The target is a DUF2007 domain-containing protein from Bacillota.

Target sequence: MNCPECDSNLYDVNHPCPKCGLDLSRSAWVVIATITPPEDAVLESLIQSFGIPVRLIHSVGSVLGLAIGPLGEVKIAVPEQYAARVRQLLAAEAEERS

Starting nanobody, numbered sequentially along the chain: QVQLQESGGGLEQPGGSLRLSCATSGVISGIFSVGWYRQAPGKQRELVATFVFYAGPFYADFVEGRFTISRDNAKNTVYLQMNGLRPEDTAVYYCHALVLNPYSSGGDHYWGQGTQVTVSS

The predicted pose of the binder on its target:
Amino acid sequence: MNCPECDSNLYDVNHPCPKCGLDLSRSAWVVIATITPPEDAVLESLIQSFGIPVRLIHSVGSVLGLAIGPLGEVKIAVPEQYAARVRQLLAAEAEERS
Amino acid sequence: QVQLQESGGGLEQPGGSLRLSCATSGVISGIFSVGWYRQAPGKQRELVATFVFYAGPFYADFVEGRFTISRDNAKNTVYLQMNGLRPEDTAVYYCHALVLNPYSSGGDHYWGQGTQVTVSS
């Protein structure tokens, strides 16, 4: 994954960027959407295309064999410092589709 | 608010065909996905087919090429052409739309009232 600040290709979200020192390993991750497959994969890809780190948080269910609720909801999370930017980008995308 | 109205359900025999329609109205800007779910008695609601922004269409595995989702943007209508119907396709079919909402945690989900599809020998 490339560093979102300096574009280093040695960046790993779990470690400080070796080039610029960006450290997202201690960032809070903010849920910006709770959606379902296949929308989750599309939204993840869209956010990644802006260079923003994204995590999918699956509901593991409370009982063995129960993978997902009725819709199989997935939480989409980004580091807190990018949350406002992501929301603005998603709002702009929604307006362009009208 | 987005409003969804389904039509086209009914009774068919195995191997038959139906075409479902979902008219969308209201504030339709920002629809991220629009498509179809179904719910049979005693089962959970499950995805059938959907269009997702810049991607799609997507189909559940059980569709096995029998159903085709299509869209007429001039009429703001999404269709599900259902061919090769089987008794296990018997369910209430719901139109669903997801609108991204930057001021909420997941956007807004909208559902139609459902249309019954019954496939019986």

All structures and outcomes described here are computational predictions of the binding interface, not measurements.

## Variant 1: I31V, F58V, L98G

Together, I31V, F58V and L98G likely disfavor complex formation. In the starting binder, the first baseline, the backbone of I31 in CDR1 hydrogen-bonds to target R97. F58 in CDR2 rests on target P38 and V42, and L98 in CDR3 lies against target I35 and E39. All three side chains shrink, so lost packing is a plausible cause, but the variant cannot be placed reliably on the target.

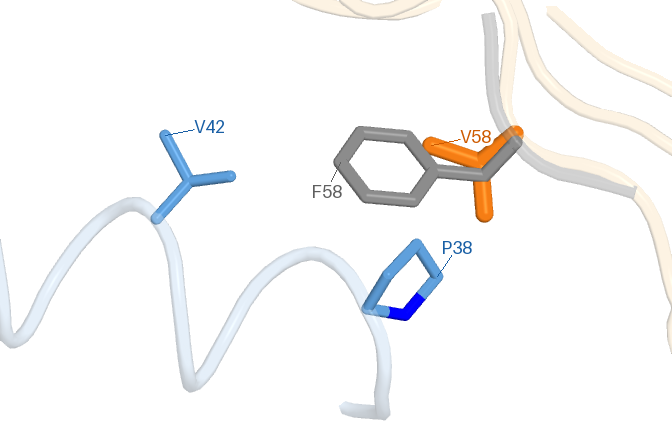
F58V beside target P38 and V42, with the variant laid onto the baseline pose (old side chain gray, new one orange, target residues blue). These views use one predicted model apiece and draw its polar contacts as dashes; the discussion ignores those that don't recur across predictions.

## Variant 2: S104A

With S104A, the binder is predicted to bind the target more strongly. S104 in CDR3 only grazes target I32, and alanine, which lacks its hydroxyl, makes no consistent contact. The contacts do not explain the gain. This variant becomes the baseline.

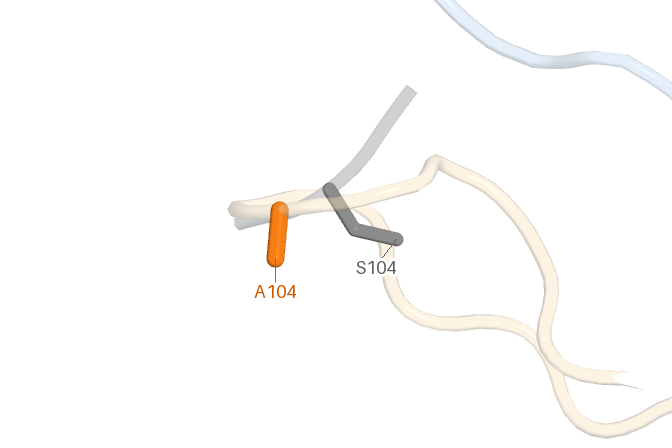
S104A, with no target residue near enough to be drawn.

## Variant 3: F53V, F58Q, P102K

Predicted binding with F53V, F58Q and P102K worsens sharply. In the baseline, CDR2's F53 lies against target L46, E93 and R97, and F58 covers target P38 and V42. P102 in CDR3 contacts target R87, L90 and A91, with a backbone hydrogen bond to R87. The variant has no dependable pose. Losing two aromatic rings and putting a positive charge near the target's arginine could each contribute.

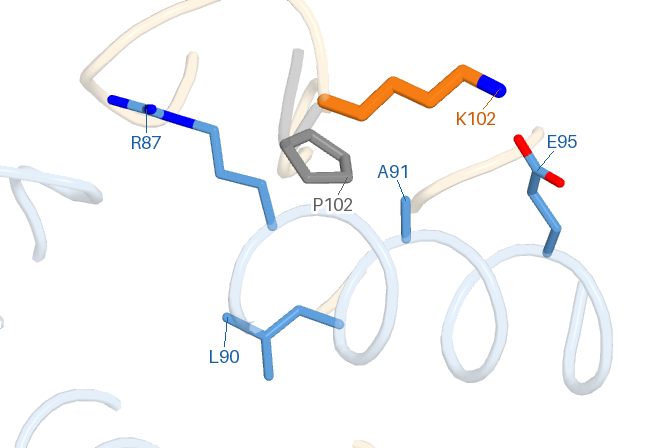
P102K with target R87, L90, A91 and E95.

## Variant 4: I31D, S105M

I31D with S105M likely disfavors complex formation to a large degree. In the baseline, I31 in CDR1 just brushes target R97, and S105 in CDR3 is similarly marginal at target T34. The variant's position is uncertain, and such faint contacts do not account for the loss. The baseline stands.

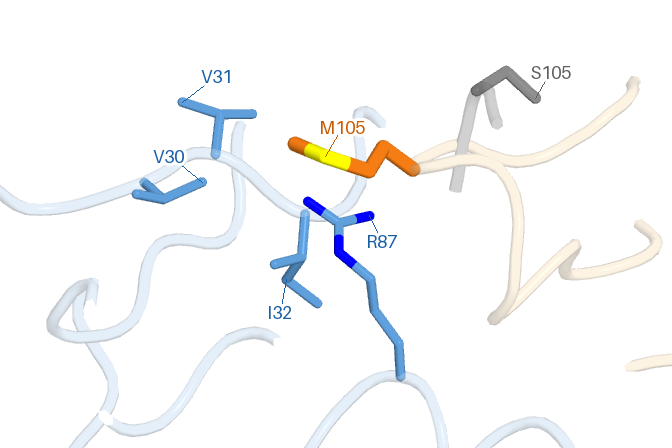
S105M near target V30, V31, I32 and R87, with the variant laid onto the baseline pose.

## Variant 5: F32Y, S33T, P102T

If the binder carries F32Y, S33T and P102T, it is expected to bind much less strongly. In CDR1, F32 sits against the target helix at E39, V42 and L43, while S33 hydrogen-bonds to that same E39. Binder P102 meets target R87, L90 and A91. No reliable complex emerges. The added hydroxyl or methyl group may crowd CDR1, or losing proline may loosen CDR3.

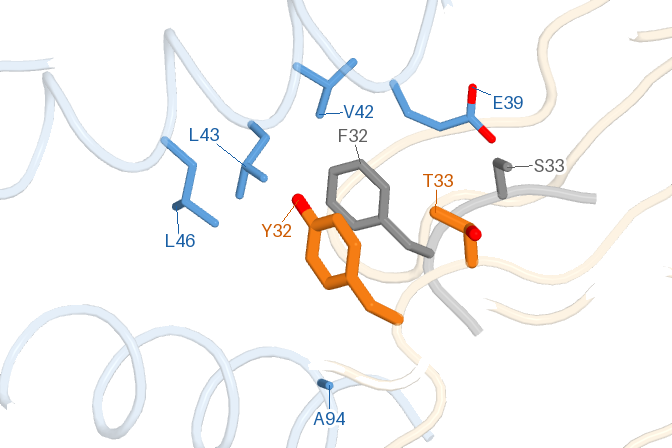
F32Y and S33T with target E39, V42, L43, L46 and A94.

## Variant 6: G30E

Modelled binding with G30E worsens. G30 in CDR1 lies at the edge of contact with target A94, and the variant has no well-defined placement. Glycine fits tight spaces and permits unusual backbone angles, and either property may matter here.

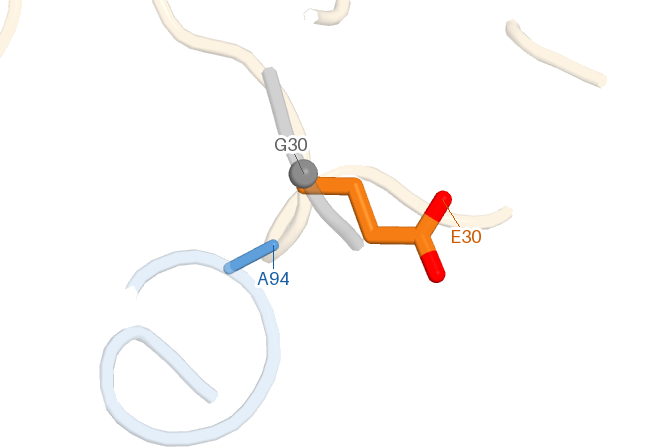
G30E beside target A94.

## Variant 7: V52G, H109Y

V52G with H109Y likely disfavors complex formation. V52 in CDR2 nestles against target E39 and V42, whereas H109 in CDR3 only skims target T36. The variant does not settle into a trustworthy pose. Removing the valine side chain could leave a gap over the helix, although the tyrosine may also be responsible.

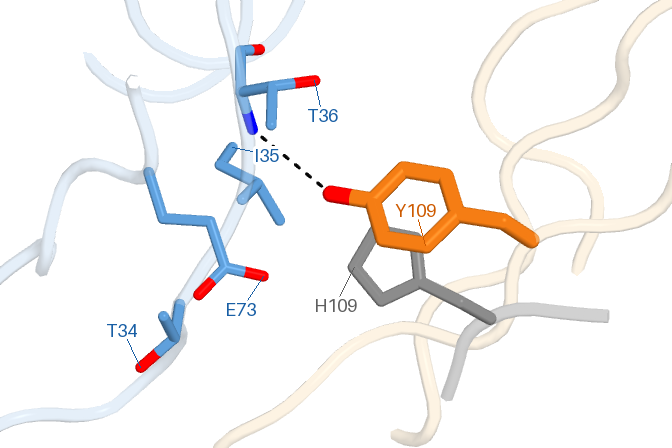
H109Y with target T34, I35, T36 and E73.

## Variant 8: T50M, L98M, Y103D

Given T50M, L98M and Y103D, the binder is predicted to bind less strongly. In the baseline, CDR2's T50 touches target P38. In CDR3, L98 meets target I35 and E39, and Y103 leans on target R87 and A91. The variant's docking is unresolved. Flexible methionines may fit less well than the branched residues, and aspartate offers little of tyrosine's packing surface.

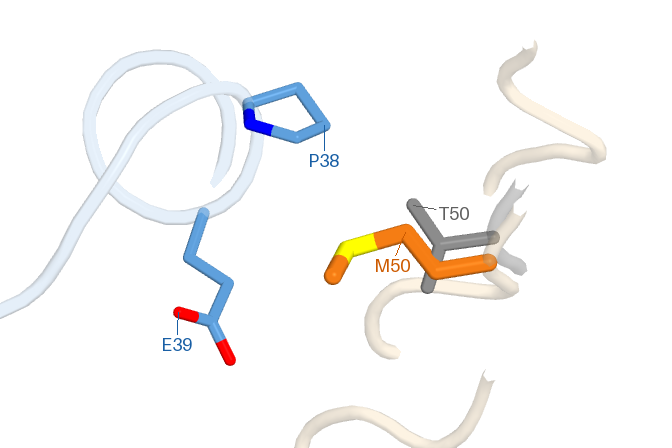
T50M with target P38 and E39.

## Variant 9: F32L

Predicted binding with F32L worsens greatly. The ring of binder F32 spans target E39, V42 and L43, and with leucine no credible pose is found. Because this substitution stands alone and leucine is also hydrophobic, the position appears to need phenylalanine's size or flat shape as well.

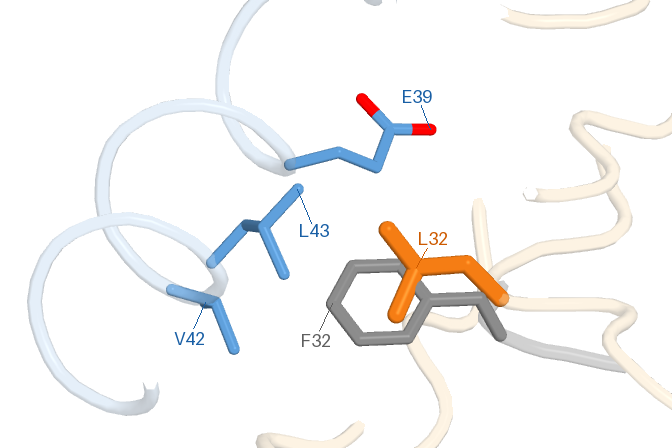
F32L with target E39, V42 and L43.

## Variant 10: L100F, G106E

L100F with G106E likely favors complex formation by a wide margin. Both are in CDR3. L100 only grazes target L90, but F100 reaches target A33, L43 and L90, bridging a strand and two helices. G106 hardly meets target I32 and A33, whereas E106 lies along target V31, I32 and A33 and hydrogen-bonds to T34, including its backbone.

The ring plausibly fills a hydrophobic hollow while the glutamate secures the strand, though their shares cannot be separated. The pose also shifts: binder F32 exchanges target E39 and V42 for L46, binder S29 moves from target S98 to E95, and binder P102 gains target Q88. Both substitutions enter the baseline.

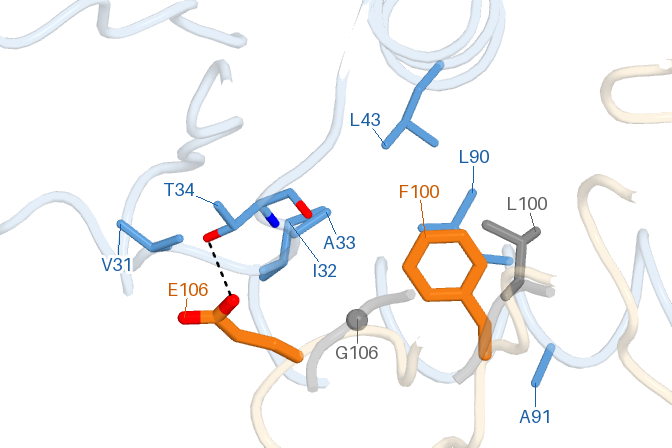
G106E and L100F with target V31, I32, A33, T34, L43, L90 and A91.

## Variant 11: Y54G, N101Y

If edited by Y54G and N101Y, the binder is expected to bind less strongly. Y54 in CDR2 rests against target R97, and glycine keeps no steady contact. In CDR3, N101 brushes target A91, and tyrosine does little more, skimming R87 and A91. The new ring thus seems not to compensate for the lost one. Binder E106 also loses target A33 and its bond to the T34 backbone.

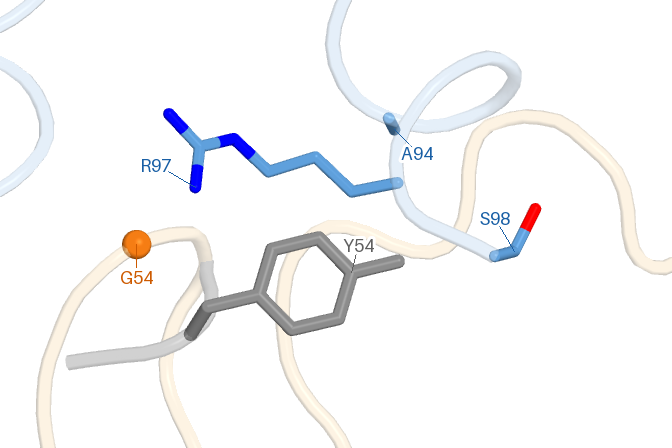
Y54G with target A94, R97 and S98.

## Variant 12: F100L, E106D

Modelled binding with F100L and E106D worsens markedly. Binder L100 keeps target L43 but loses A33 and L90. Binder D106 still hydrogen-bonds to target T34, but gives up the bond to its backbone and the packing along V31, I32 and A33. The pose shifts too. Aspartate retains glutamate's charge and leucine is still hydrophobic, which suggests that reach matters at one or both positions.

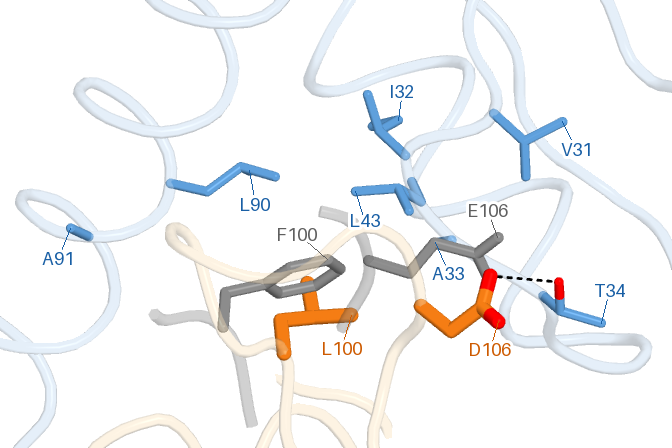
F100L and E106D with target V31, I32, A33, T34, L43, L90 and A91.

## Variant 13: V52I, L98T, D108L

V52I, L98T and D108L together likely favor complex formation. In CDR2, I52 keeps valine's contacts with target E39 and V42, and the larger side chain also reaches P38. In CDR3, L98 only brushes target I35 and E39, whereas T98 hydrogen-bonds to E39, a natural partner for a hydroxyl. Binder position 108 makes no steady contact with either side chain.

Elsewhere, binder F32 regains target E39, the backbone of binder I31 bonds to target S98, and binder F32 and F53 leave target L46. The added packing and hydrogen bonds may explain the gain, but no substitution is isolated. All three are carried forward.

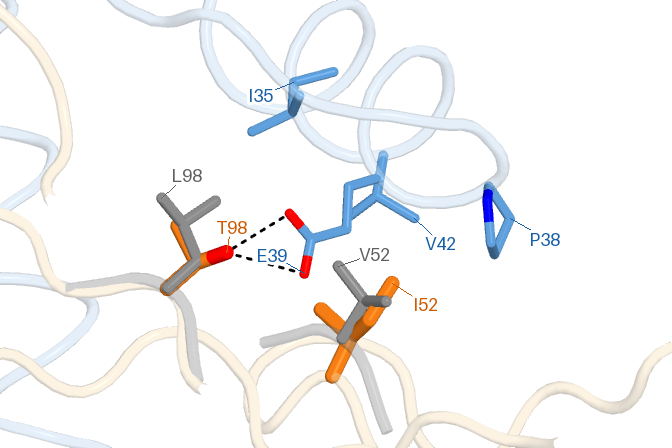
V52I and L98T with target I35, P38, E39 and V42.

## Variant 14: G30S, S105D

With G30S and S105D, the binder is predicted to bind less strongly. Binder G30 lightly touches target A91, A94, E95 and S98, while serine brushes only A94. Binder D105 keeps serine's backbone hydrogen bond to target R87, but its charge adds no salt bridge. Binder I31 loses its bond to target S98, and binder F53 and Y54 lose target R97 and V42, respectively. As with G30E, a side chain at position 30 may disturb CDR1.

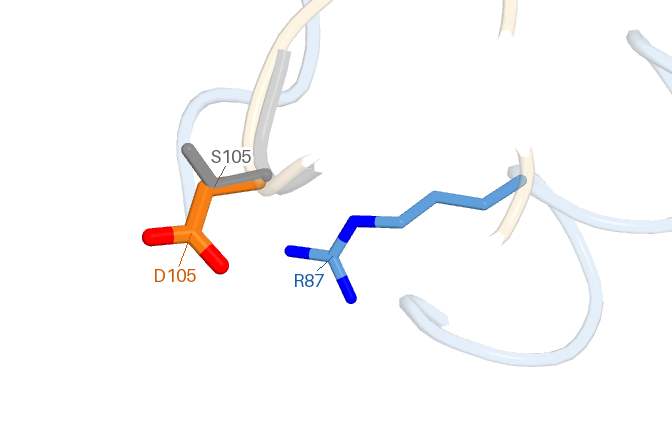
S105D beside target R87.

## Variant 15: S33E, Y54A

Predicted binding with S33E and Y54A worsens severely. Binder S33 hydrogen-bonds to target E39, and binder Y54 now covers target V42, L46 and E93. The variant cannot be positioned with confidence. Glutamate would face a like charge and alanine cannot cover the ring's footprint, so either could be costly.

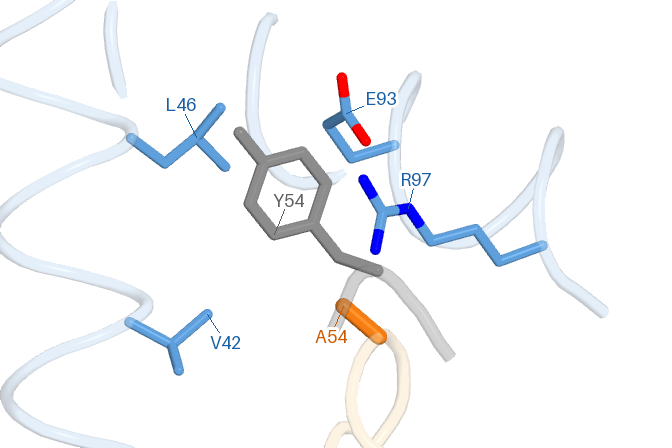
Y54A with target V42, L46, E93 and R97.

## Variant 16: F58Y, G107E

F58Y with G107E likely disfavors complex formation heavily. Binder Y58 keeps target P38 but loses V42. In CDR3, G107 pairs backbone to backbone with target I32. As the pose shifts, E107 pairs with target T34 instead, lies against I35 and hydrogen-bonds to T36, but brings its charge close to E39. Binder F32 also loses target L43. The new bonds may be outweighed by repulsion and displaced packing.

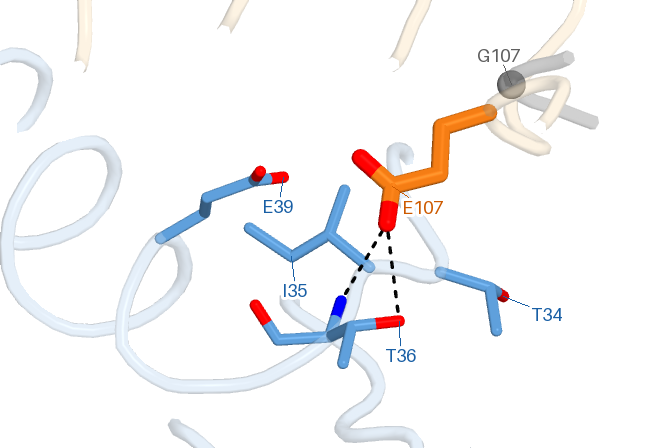
G107E with target T34, I35, T36 and E39, with the baseline binder laid onto the new pose.

## Variant 17: S33N, F58Y

If the binder takes S33N and F58Y, it is expected to bind far less strongly. Binder N33 retains the hydrogen bond to target E39 and also presses against it, while binder Y58 retains target P38 and V42. Binder H109 loses target I35, but the contacts hardly explain so large a drop. Both variants with F58Y fare poorly, hinting that a hydroxyl is unwelcome on this nonpolar patch, though neither tests it alone.

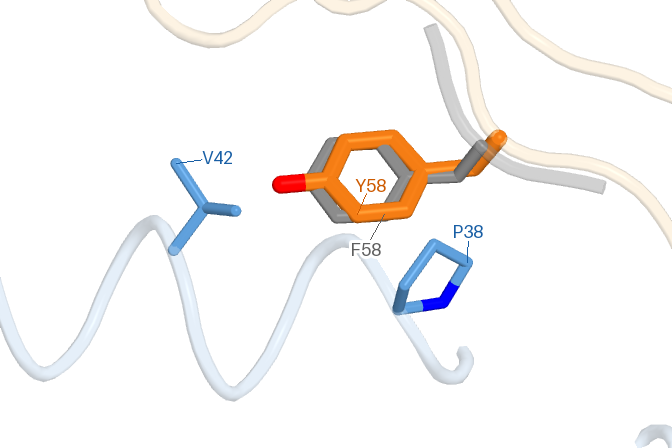
F58Y with target P38 and V42.

## Variant 18: P102Y, E106V

Modelled binding with P102Y and E106V worsens substantially. Binder Y102 contacts target Q88 and A91, as proline does. Binder V106, however, only grazes target I32, losing glutamate's packing on V31 and I32 and its hydrogen bond to T34. Valine's short, nonpolar side chain is a plausible cause, although losing proline may also alter the loop.

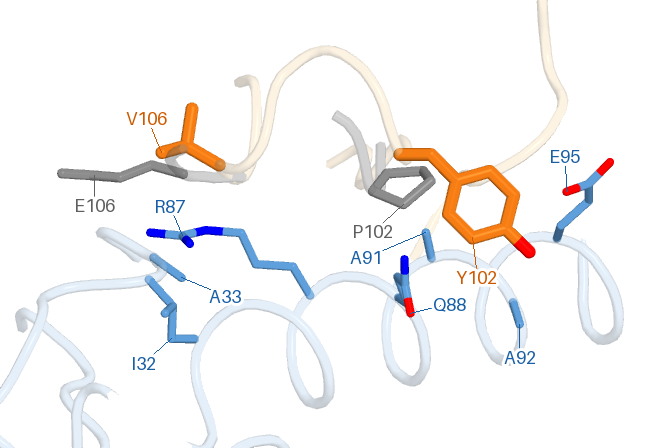
E106V and P102Y with target I32, A33, R87, Q88, A91, A92 and E95.

## Variant 19: F100L, S105P

F100L with S105P likely disfavors complex formation to a large extent. Binder F100 contacts target A33, L43, L90 and A91, but leucine keeps only L43. Binder P105 trades serine's backbone bond to target R87 for packing on V31 and I32 and backbone hydrogen bonding to T34. Binder S29, I31 and F53 lose contacts with target E95 or S98. As in variant 12, the setback accompanies loss of the ring at position 100, but again with a second substitution.

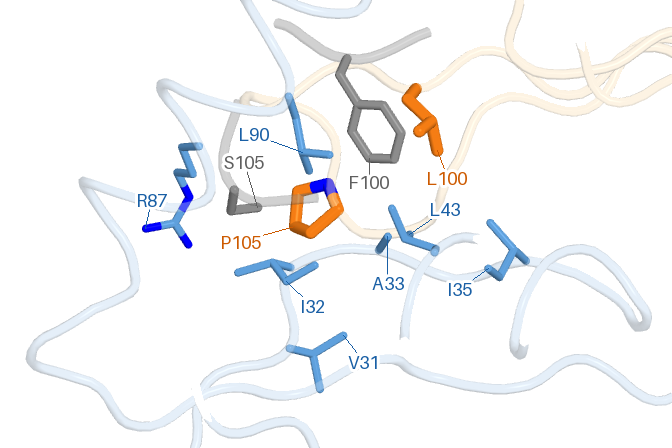
F100L and S105P with target V31, I32, A33, I35, L43, R87 and L90.

## What the target favors

The best design is variant 13, which carries V52I, L98T, L100F, S104A, G106E and D108L. It is predicted to bind far better than the starting nanobody, with a confidently modelled interface.

Final sequence: QVQLQESGGGLEQPGGSLRLSCATSGVISGIFSVGWYRQAPGKQRELVATFIFYAGPFYADFVEGRFTISRDNAKNTVYLQMNGLRPEDTAVYYCHATVFNPYASEGLHYWGQGTQVTVSS

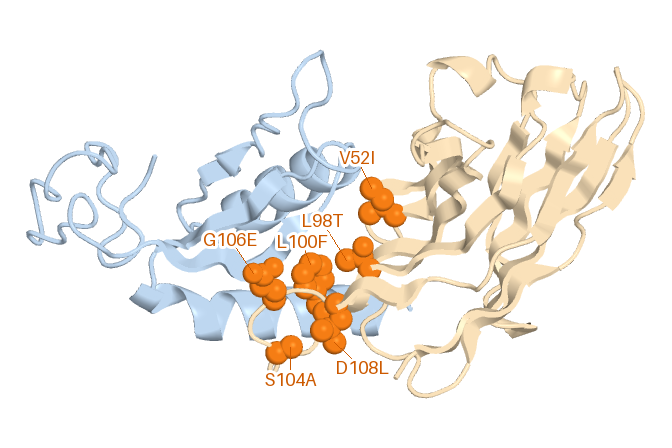
The final complex, with the target pale blue, the binder pale orange and side chains that differ from the start as orange spheres.

The predictions favor nonpolar cover for the target helix at P38, V42, L43 and L46, supplied by binder F32, I52, Y54 and F58. The evidence is clearest for F32, where leucine alone is a large setback. Target E39 appears to suit small hydroxyl donors, binder S33 and T98.

In CDR3, the predictions favor a large aromatic side chain at position 100, between target A33, L43, L90 and A91. They also favor glutamate at 106, long enough to lie along target V31 and I32 while hydrogen-bonding to T34. Binder G107 pairs with the backbone of target I32, P102 rests on target Q88 and A91, and the backbones of A104 and S105 bond to target R87. Framework residues Y37, R45 and W111 gather around target L71, although no variant tests them.

The predictions argue against shrinking the aromatic residues, shortening E106, replacing binder G30 or P102, adding a hydroxyl to F58, and placing negative charge near target E39. Apart from F32L and G30E, these warnings come from combined substitutions and remain inferences.